The target was a YdhG-like domain-containing protein from Chloroflexota.

Target sequence: MTTPHQEFLSEFADDRKPLVEAVLYAVIEECPDLTETIKWNAPTFCDNSKDRMTIMLHKQDRVGLILHTGARPKEDKKAPPLYQDDTGLLEWNSNIRATLTFRDLTDFSSKRNLFKMAVKRWVEATKSL

Starting minibinder sequence: MELSPEARRALRAAVRRLGAAGASQEAVHAYMLRMLNRGEIDEDTYDEVLIYIADPENLRRFV

Folding the sequences together gives this model.
């Protein structure tokens, strides 16, 4: 019926709502096996009950999506990044966490195909974690 | 369980300010957001702490 992200969106009184919707719908369109939850009052996607992507809204002029491996996996700082990113969209914060940022719908639309590729690869790379 | 030194310092500061009884996930998150907005921590540290404390067991053991 109503998903956690649909419920969040119904109550989200923020000018960025269309952008958040576009990002969320693109993720589930590309990665339909992900499930939905809410963390820190922001939409989060889970794979097999492990958090993998979280919307970040604290900067009012953008929408961020953090690609991560959840609260449990320990980073091995000597290991390479989970995969070699050729989309150019990921800003790596560590070898197991990266951020994508969108200023508005025009920005997102220009990146949409690469974004879908990036999130699909994240799910594939973190499947066994 | 391993936080960067910066993230550990920031989380410790929040827990010290709030006290053990006051250091709920929500209260710690609010404190971290204030630190971020004041420039006391960077976005990477903020995000790292949020991901860490999303597991309430991590926060409980830290407190």
């Amino acid at each position: 019926m109503t998903t956690p992200h649909q419920e969040f969106l119904s109550e989200f009184a923020d000018d960025r709502k269309p952008l958040v919707e576009a990002v969320l719908y693109a993720v589930i369109e590309e990665c339909p096996d992900l499930t939905e939850t809410i963390k820190w009052n922001a939409p989060t996607f889970c794979d097999n009950s492990k958090d993998r992507m979280t919307i970040m809204l604290h900067k009012q002029d953008r929408v961020g999506l953090i690609l991560h491996t959840g609260a449990r996996p320990k980073e091995d700082k000597k290991a390479p990044p989970l995969y070699q990113d050729d989309t150019g969209l990921l800003e790596w914060n560590s070898n197991i966490r990266a951020t994508l940022t969108f200023r508005d719908l025009t920005d997102f639309s220009s990146k949409r195909n690469l974004f879908k590729m990036a999130v699909k690869r994240w799910v594939e790379a973190t499947k066994s974690l | 369980m391993e936080l960067s030194p910066e993230a550990r310092r920031a989380l410790r500061a929040a827990v010290r300010r709030l006290g053990a009884a006051g250091a709920s996930q929500e209260a710690v998150h609010a404190y971290m957001l204030r630190m971020l907005n004041r420039g006391e921590i960077d976005e990477d540290t903020y995000d790292e702490v949020l991901i860490y404390i999303a597991d309430p067991e991590n926060l409980r053991r830290f407190v």

All complexes were modeled, and every binding outcome is a prediction, not a measurement.

In step 1, Q25D, I51A, A54F and D55I were engineered into the starting design and were predicted to loosen binding. Originally, binder Gln25 and Ala54 lay against target Trp40, Ile51 against target His68 and Gly70, and Asp55 formed a salt bridge with target Arg72. The variant could not be placed reliably, and no single substitution could be blamed. The starting design remained the running best.

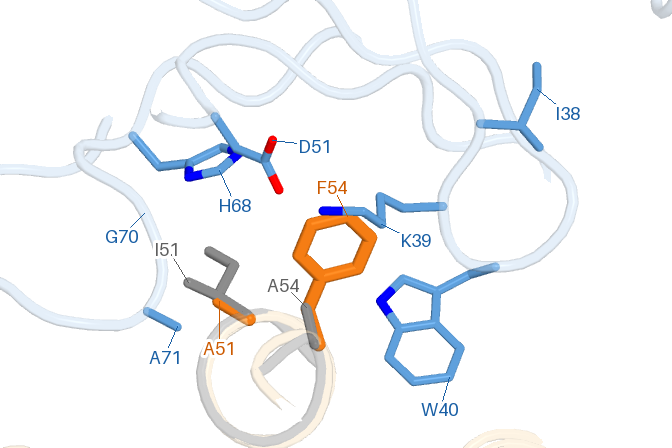
A54F and I51A, overlaid on the earlier pose near target Trp40, His68 and Gly70, with old side chains gray, new ones orange and target residues blue. Throughout, dashed lines are the polar contacts of just the one model drawn; the text goes by what most predictions agree on, which may be fewer bonds.

When M1S was made in step 2, the binder was expected to bind better. At the binder's N-terminus, Met1 had only grazed target Arg72, whereas Ser1 rested against target Pro73. The smaller residue may have fitted more easily beside this loop. M1S was carried forward.

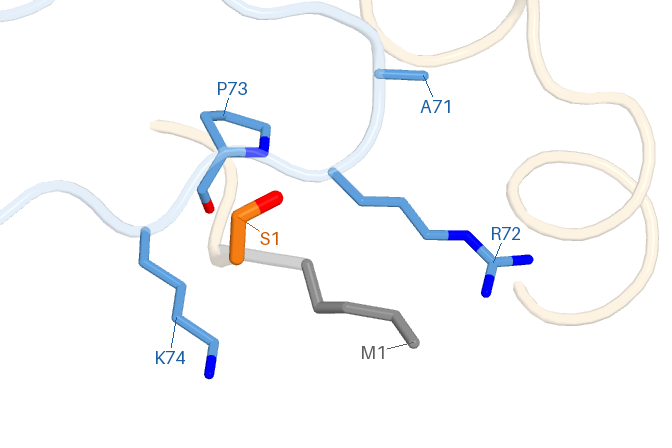
M1S beside target Arg72 and Pro73.

I51L, applied in step 3, yielded a much looser predicted binder and was discarded. Ile51, in binder helix 3, had fitted against target His68 and Gly70; with leucine, no dependable pose emerged. Since the two residues are hydrophobic isomers, the site appeared sensitive to shape, perhaps requiring isoleucine's branch close to the backbone.

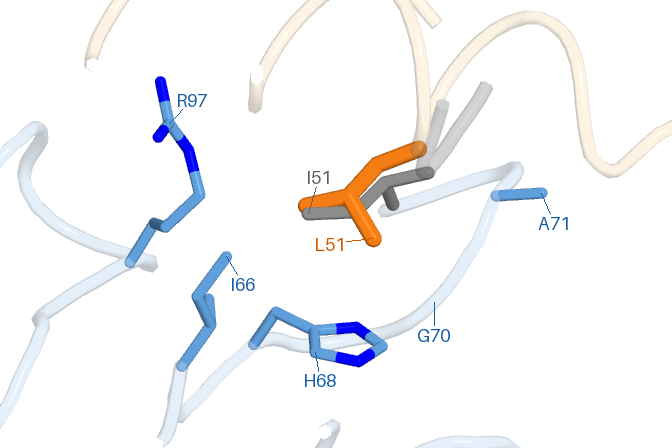
I51L near target Ile66, His68 and Gly70.

Engineered into the running best in step 4, Y46L, D47N, D55N and N58H greatly weakened predicted binding and were dropped. Binder Tyr46 had covered target Met56 and His58, and Asp47 had met target Ile66. Binder Asp55 had paired with target Arg72, while Asn58 had hydrogen-bonded to the backbone of target Ala71. An aromatic ring and a negative charge were removed together, but the uncertain model did not show which change mattered.

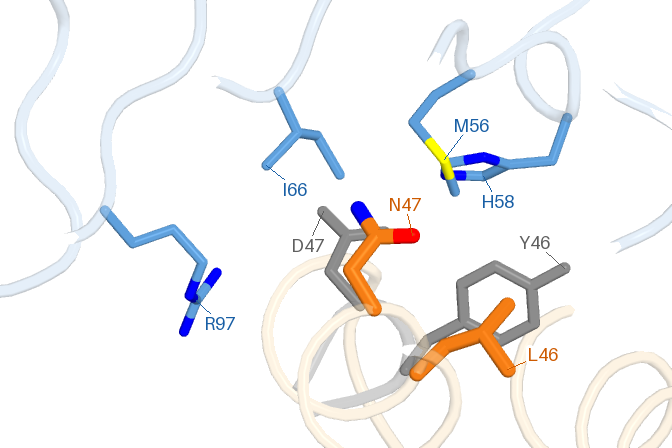
D47N and Y46L, overlaid on the earlier pose near target Met56, His58 and Ile66.

With I51F in step 5, the binder was predicted to bind far worse, and Ile51 was retained. The variant had no well-defined position on the target. A rigid ring was presumably a poor match for the surface at target His68 and Gly70, further suggesting that hydrophobicity alone was insufficient there.

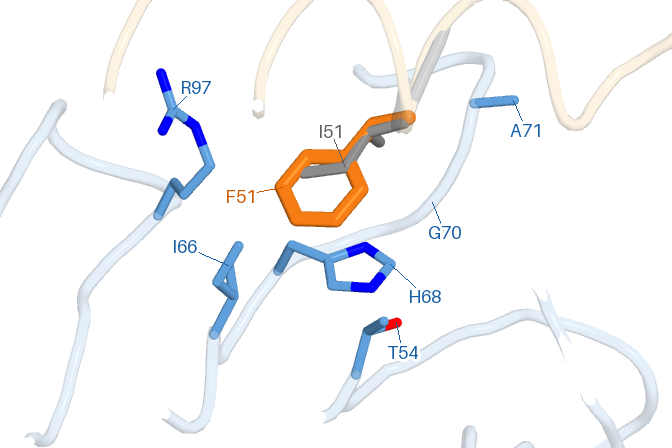
I51F, overlaid on the earlier pose near target His68 and Gly70.

E2D, applied in step 6, yielded a binder about equivalent to the running best in predicted affinity and was not adopted. Binder Glu2 had made no persistent contact, and Asp2 only brushed target Pro73. Shortening this peripheral side chain while keeping its charge apparently mattered little.

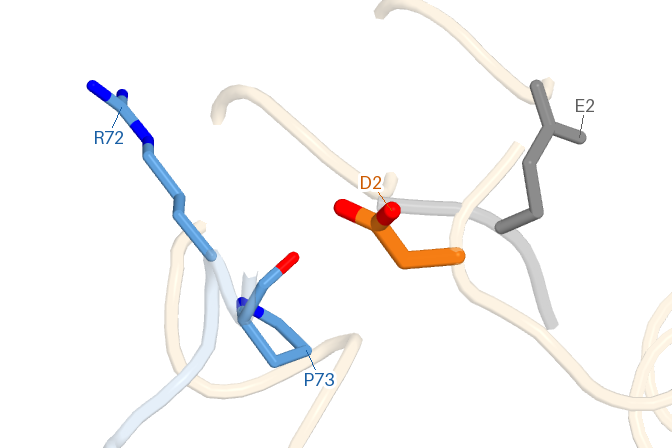
E2D near target Arg72 and Pro73.

Introduced in step 7, H29I sharply loosened modeled binding and was rejected. His29, in binder helix 2, had leaned on target Trp40, and its replacement left the complex unresolved. Isoleucine, which branches early and lacks a flat polar group, may have been a poor partner for that edge of the indole ring.

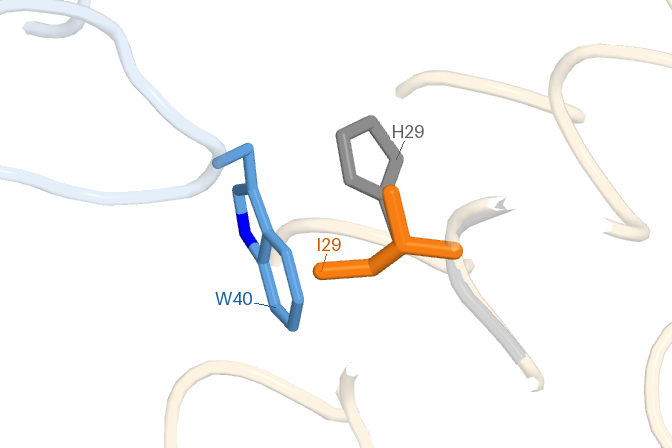
H29I, overlaid on the earlier pose beside target Trp40.

When Q25V, D44Y, I51E and A54H were made in step 8, the binder was expected to bind much worse, and none was kept. The set altered two contacts with target Trp40, removed the charge that paired binder Asp44 with target Arg97, and put a carboxylate in place of hydrophobic Ile51. No credible pose was obtained. The loss of Ile51 could have sufficed, although its effect was not isolated.

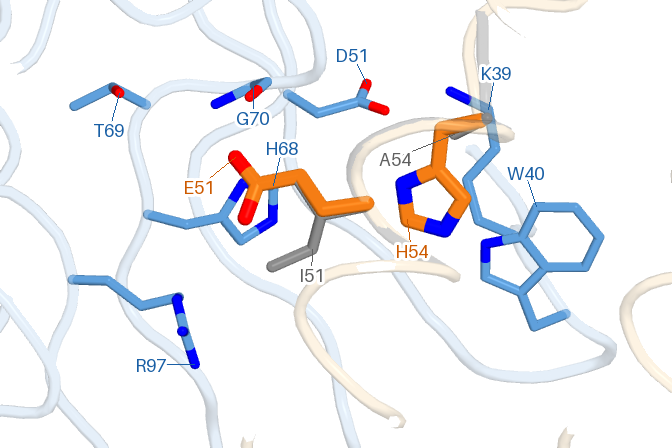
I51E and A54H, overlaid on the earlier pose near target Trp40, His68 and Gly70.

E57R, applied in step 9, yielded a far looser predicted binder and was set aside. Glu57, in binder helix 4, had been only marginally in contact with target Arg72, and the variant could not be positioned with confidence. Repulsion between the two arginines was plausible, but so faint a contact did not explain the size of the loss.

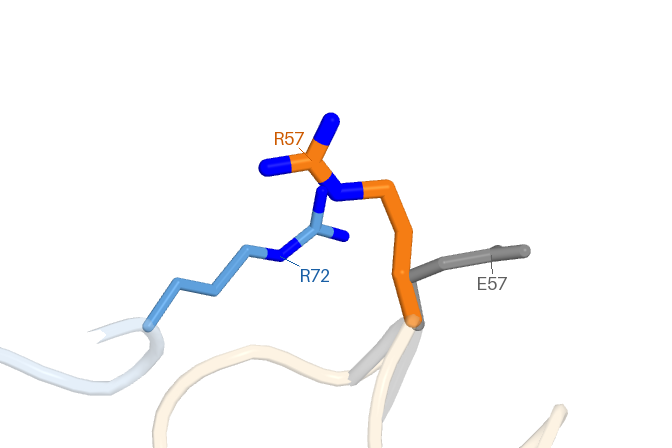
E57R, overlaid on the earlier pose near target Arg72.

Engineered together in step 10, Y46R, E48Q, Y52D and R61A loosened predicted binding considerably and were not retained. Binder Arg46 still reached target His58 but lacked the tyrosine's contact with target Met56. Binder positions 48 and 52 kept their faint contacts with target Arg97 and Ala71, respectively. Ala61 removed a positive charge near target Arg72, yet the salt bridge from binder Asp55 and the hydrogen bond from binder Asn58 both disappeared. Any relief of repulsion was apparently outweighed.

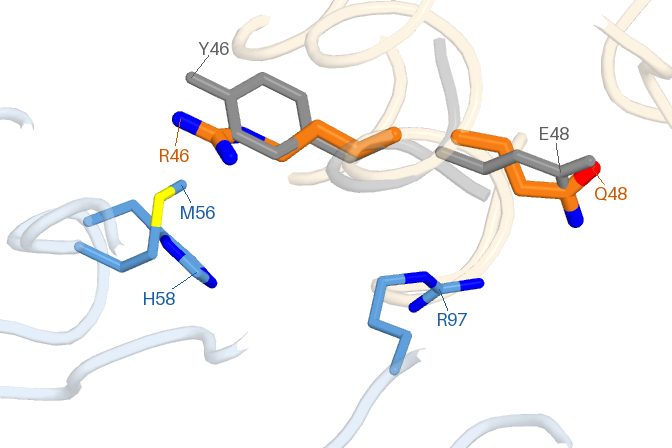
Y46R and E48Q near target Met56, His58 and Arg97.

With Y46V alone in step 11, the binder was expected to bind far worse, so Tyr46 stayed. No reliable pose was found. Valine was probably unable to span target Met56 and His58 as the broad aromatic ring had, an interpretation compatible with the leucine and arginine variants.

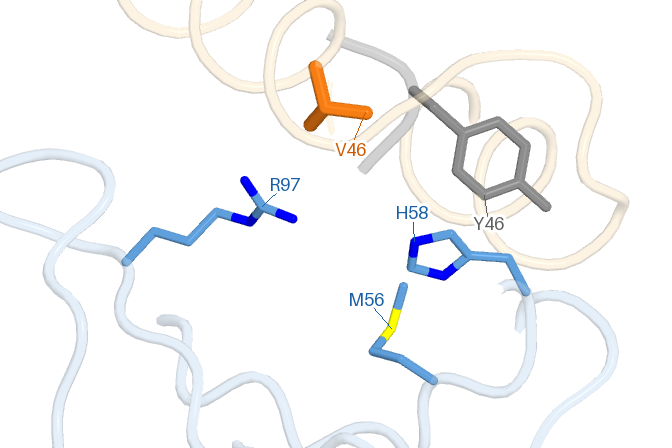
Y46V near target Met56 and His58.

H29Q, N37R, D47I and A54G, applied in step 12, yielded a tighter predicted binder, and all four were carried forward. Binder Gln29 preserved the packing on target Trp40 and added a hydrogen bond to target Asn41. Arg37 hydrogen-bonded to the backbone of target His58, where Asn37 had made no lasting contact. Ile47 offered target Ile66 a hydrophobic partner in place of a carboxylate. Gly54 gave up the alanine's packing on target Trp40 but formed a backbone hydrogen bond with target Lys39, perhaps by allowing a closer approach.

Elsewhere, binder Glu2 gained a salt bridge with target Lys74, Gln25 a hydrogen bond to the Trp40 backbone, and Leu33 a contact with target His58. Binder Asp44 and Asn58 lost their links to target Arg97 and Ala71, respectively. The gain could not be assigned to any one substitution.

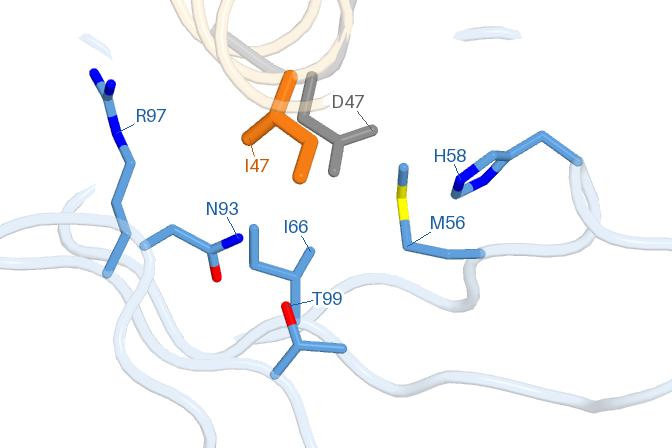
D47I near target Met56, Ile66 and Arg97.

Engineered into the new running best in step 13, I47L loosened predicted binding and was discarded. Leu47, in binder helix 3, kept the contact with target Ile66 and also reached target Met56. The contacts therefore did not explain the decline, although isoleucine's shape may have fitted these strand residues better.

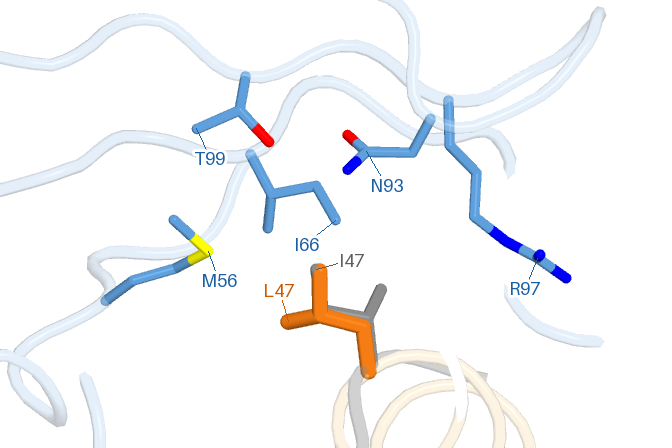
I47L beside target Met56 and Ile66.

When E26T, R37Q, E43W and G54L were made in step 14, the binder was predicted to bind worse, and the set was dropped. Binder Thr26 formed a backbone hydrogen bond with target Asn41, but Gln37 no longer engaged the target. Trp43 lay against target His58 without the glutamate's hydrogen bond to it or its salt bridge to target Lys59. Leu54 traded the glycine's hydrogen bond for packing on target Lys39, Trp40 and Gly70. Binder Tyr46 also lost target Met56 and His58, and Ile51 lost Gly70, suggesting that added bulk had displaced helix 3.

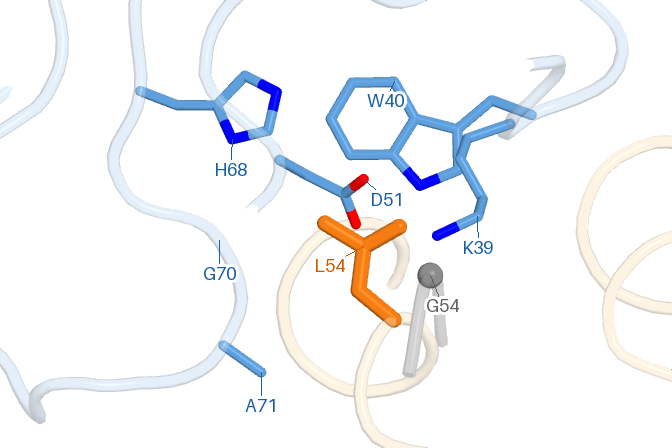
G54L near target Lys39, Trp40 and Gly70.

E26N, applied in step 15, yielded a binder with tighter predicted binding and was carried forward. Glu26, in binder helix 2, had simply rested against target Asn41. Asn26 kept that contact and hydrogen-bonded to both its side chain and its backbone, probably because a short amide can both donate and accept. Binder Gln25 gained packing on target Lys39, while Glu2 lost its salt bridge and Ile51 lost a contact with target Trp40.

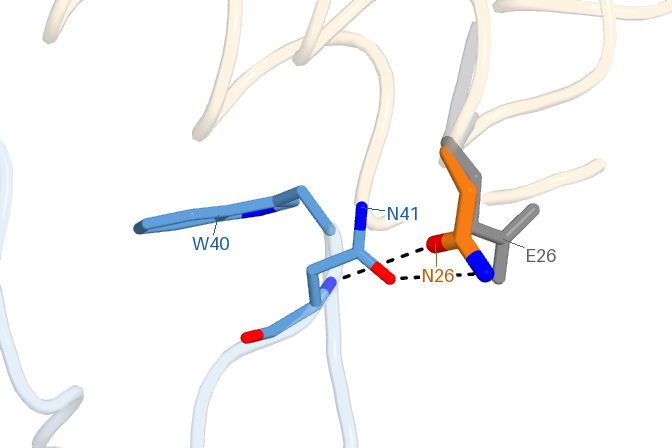
E26N beside target Trp40 and Asn41.

Engineered into this running best in step 16, E2D roughly preserved predicted binding and was not adopted. Binder Glu2 had no stable partner, and Asp2 only skimmed target Lys74, again indicating a peripheral position.

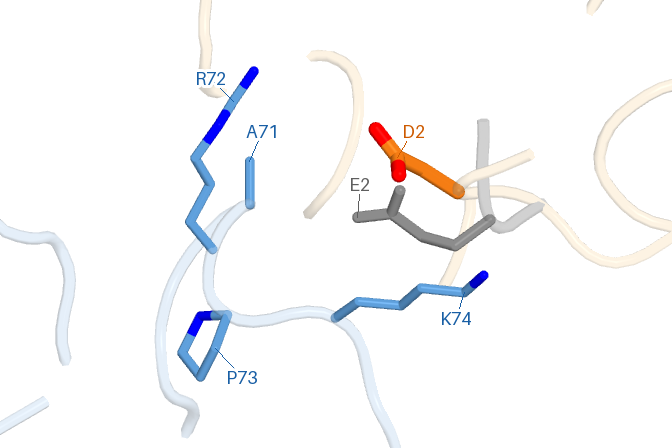
E2D near target Pro73 and Lys74.

The best design overall came from step 15 and carried M1S, E26N, H29Q, N37R, D47I and A54G. Its interface was modeled with confidence, and it was predicted to bind far better than the starting design.

Final sequence: SELSPEARRALRAAVRRLGAAGASQNAVQAYMLRMLRRGEIDEDTYIEVLIYIGDPENLRRFV

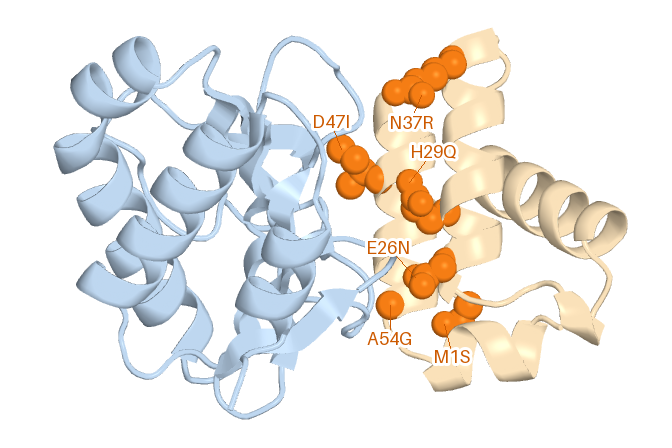
The final complex, with the target pale blue, the binder pale orange and side chains that differ from the start as orange spheres.

The predictions favored an interface carried by binder helices 2 and 3. Its hydrophobic center needed specific shapes: aromatic Tyr46 over target Met56 and His58, Ile47 against target Ile66, and Ile51 against target His68, Gly70 and Arg97. Binder Leu50 lay on target Trp40, and Leu33 and Leu36 on target His58, although these leucines were never varied.

Around this center, the models favored amides at binder positions 25, 26 and 29, facing target Trp40 and Asn41. The best design also had Arg37 and Glu43 bonding to target His58, Glu43 pairing with target Lys59, and Gly54 beside target Lys39; none of these was tested in isolation. A small serine was preferred to methionine at binder position 1.

The predictions argued against replacing binder Tyr46 or Ile51, and against leucine at 47, isoleucine at 29 and arginine at 57. Bulky residues at binder position 54 also appeared unfavorable, although they were only tried alongside other substitutions.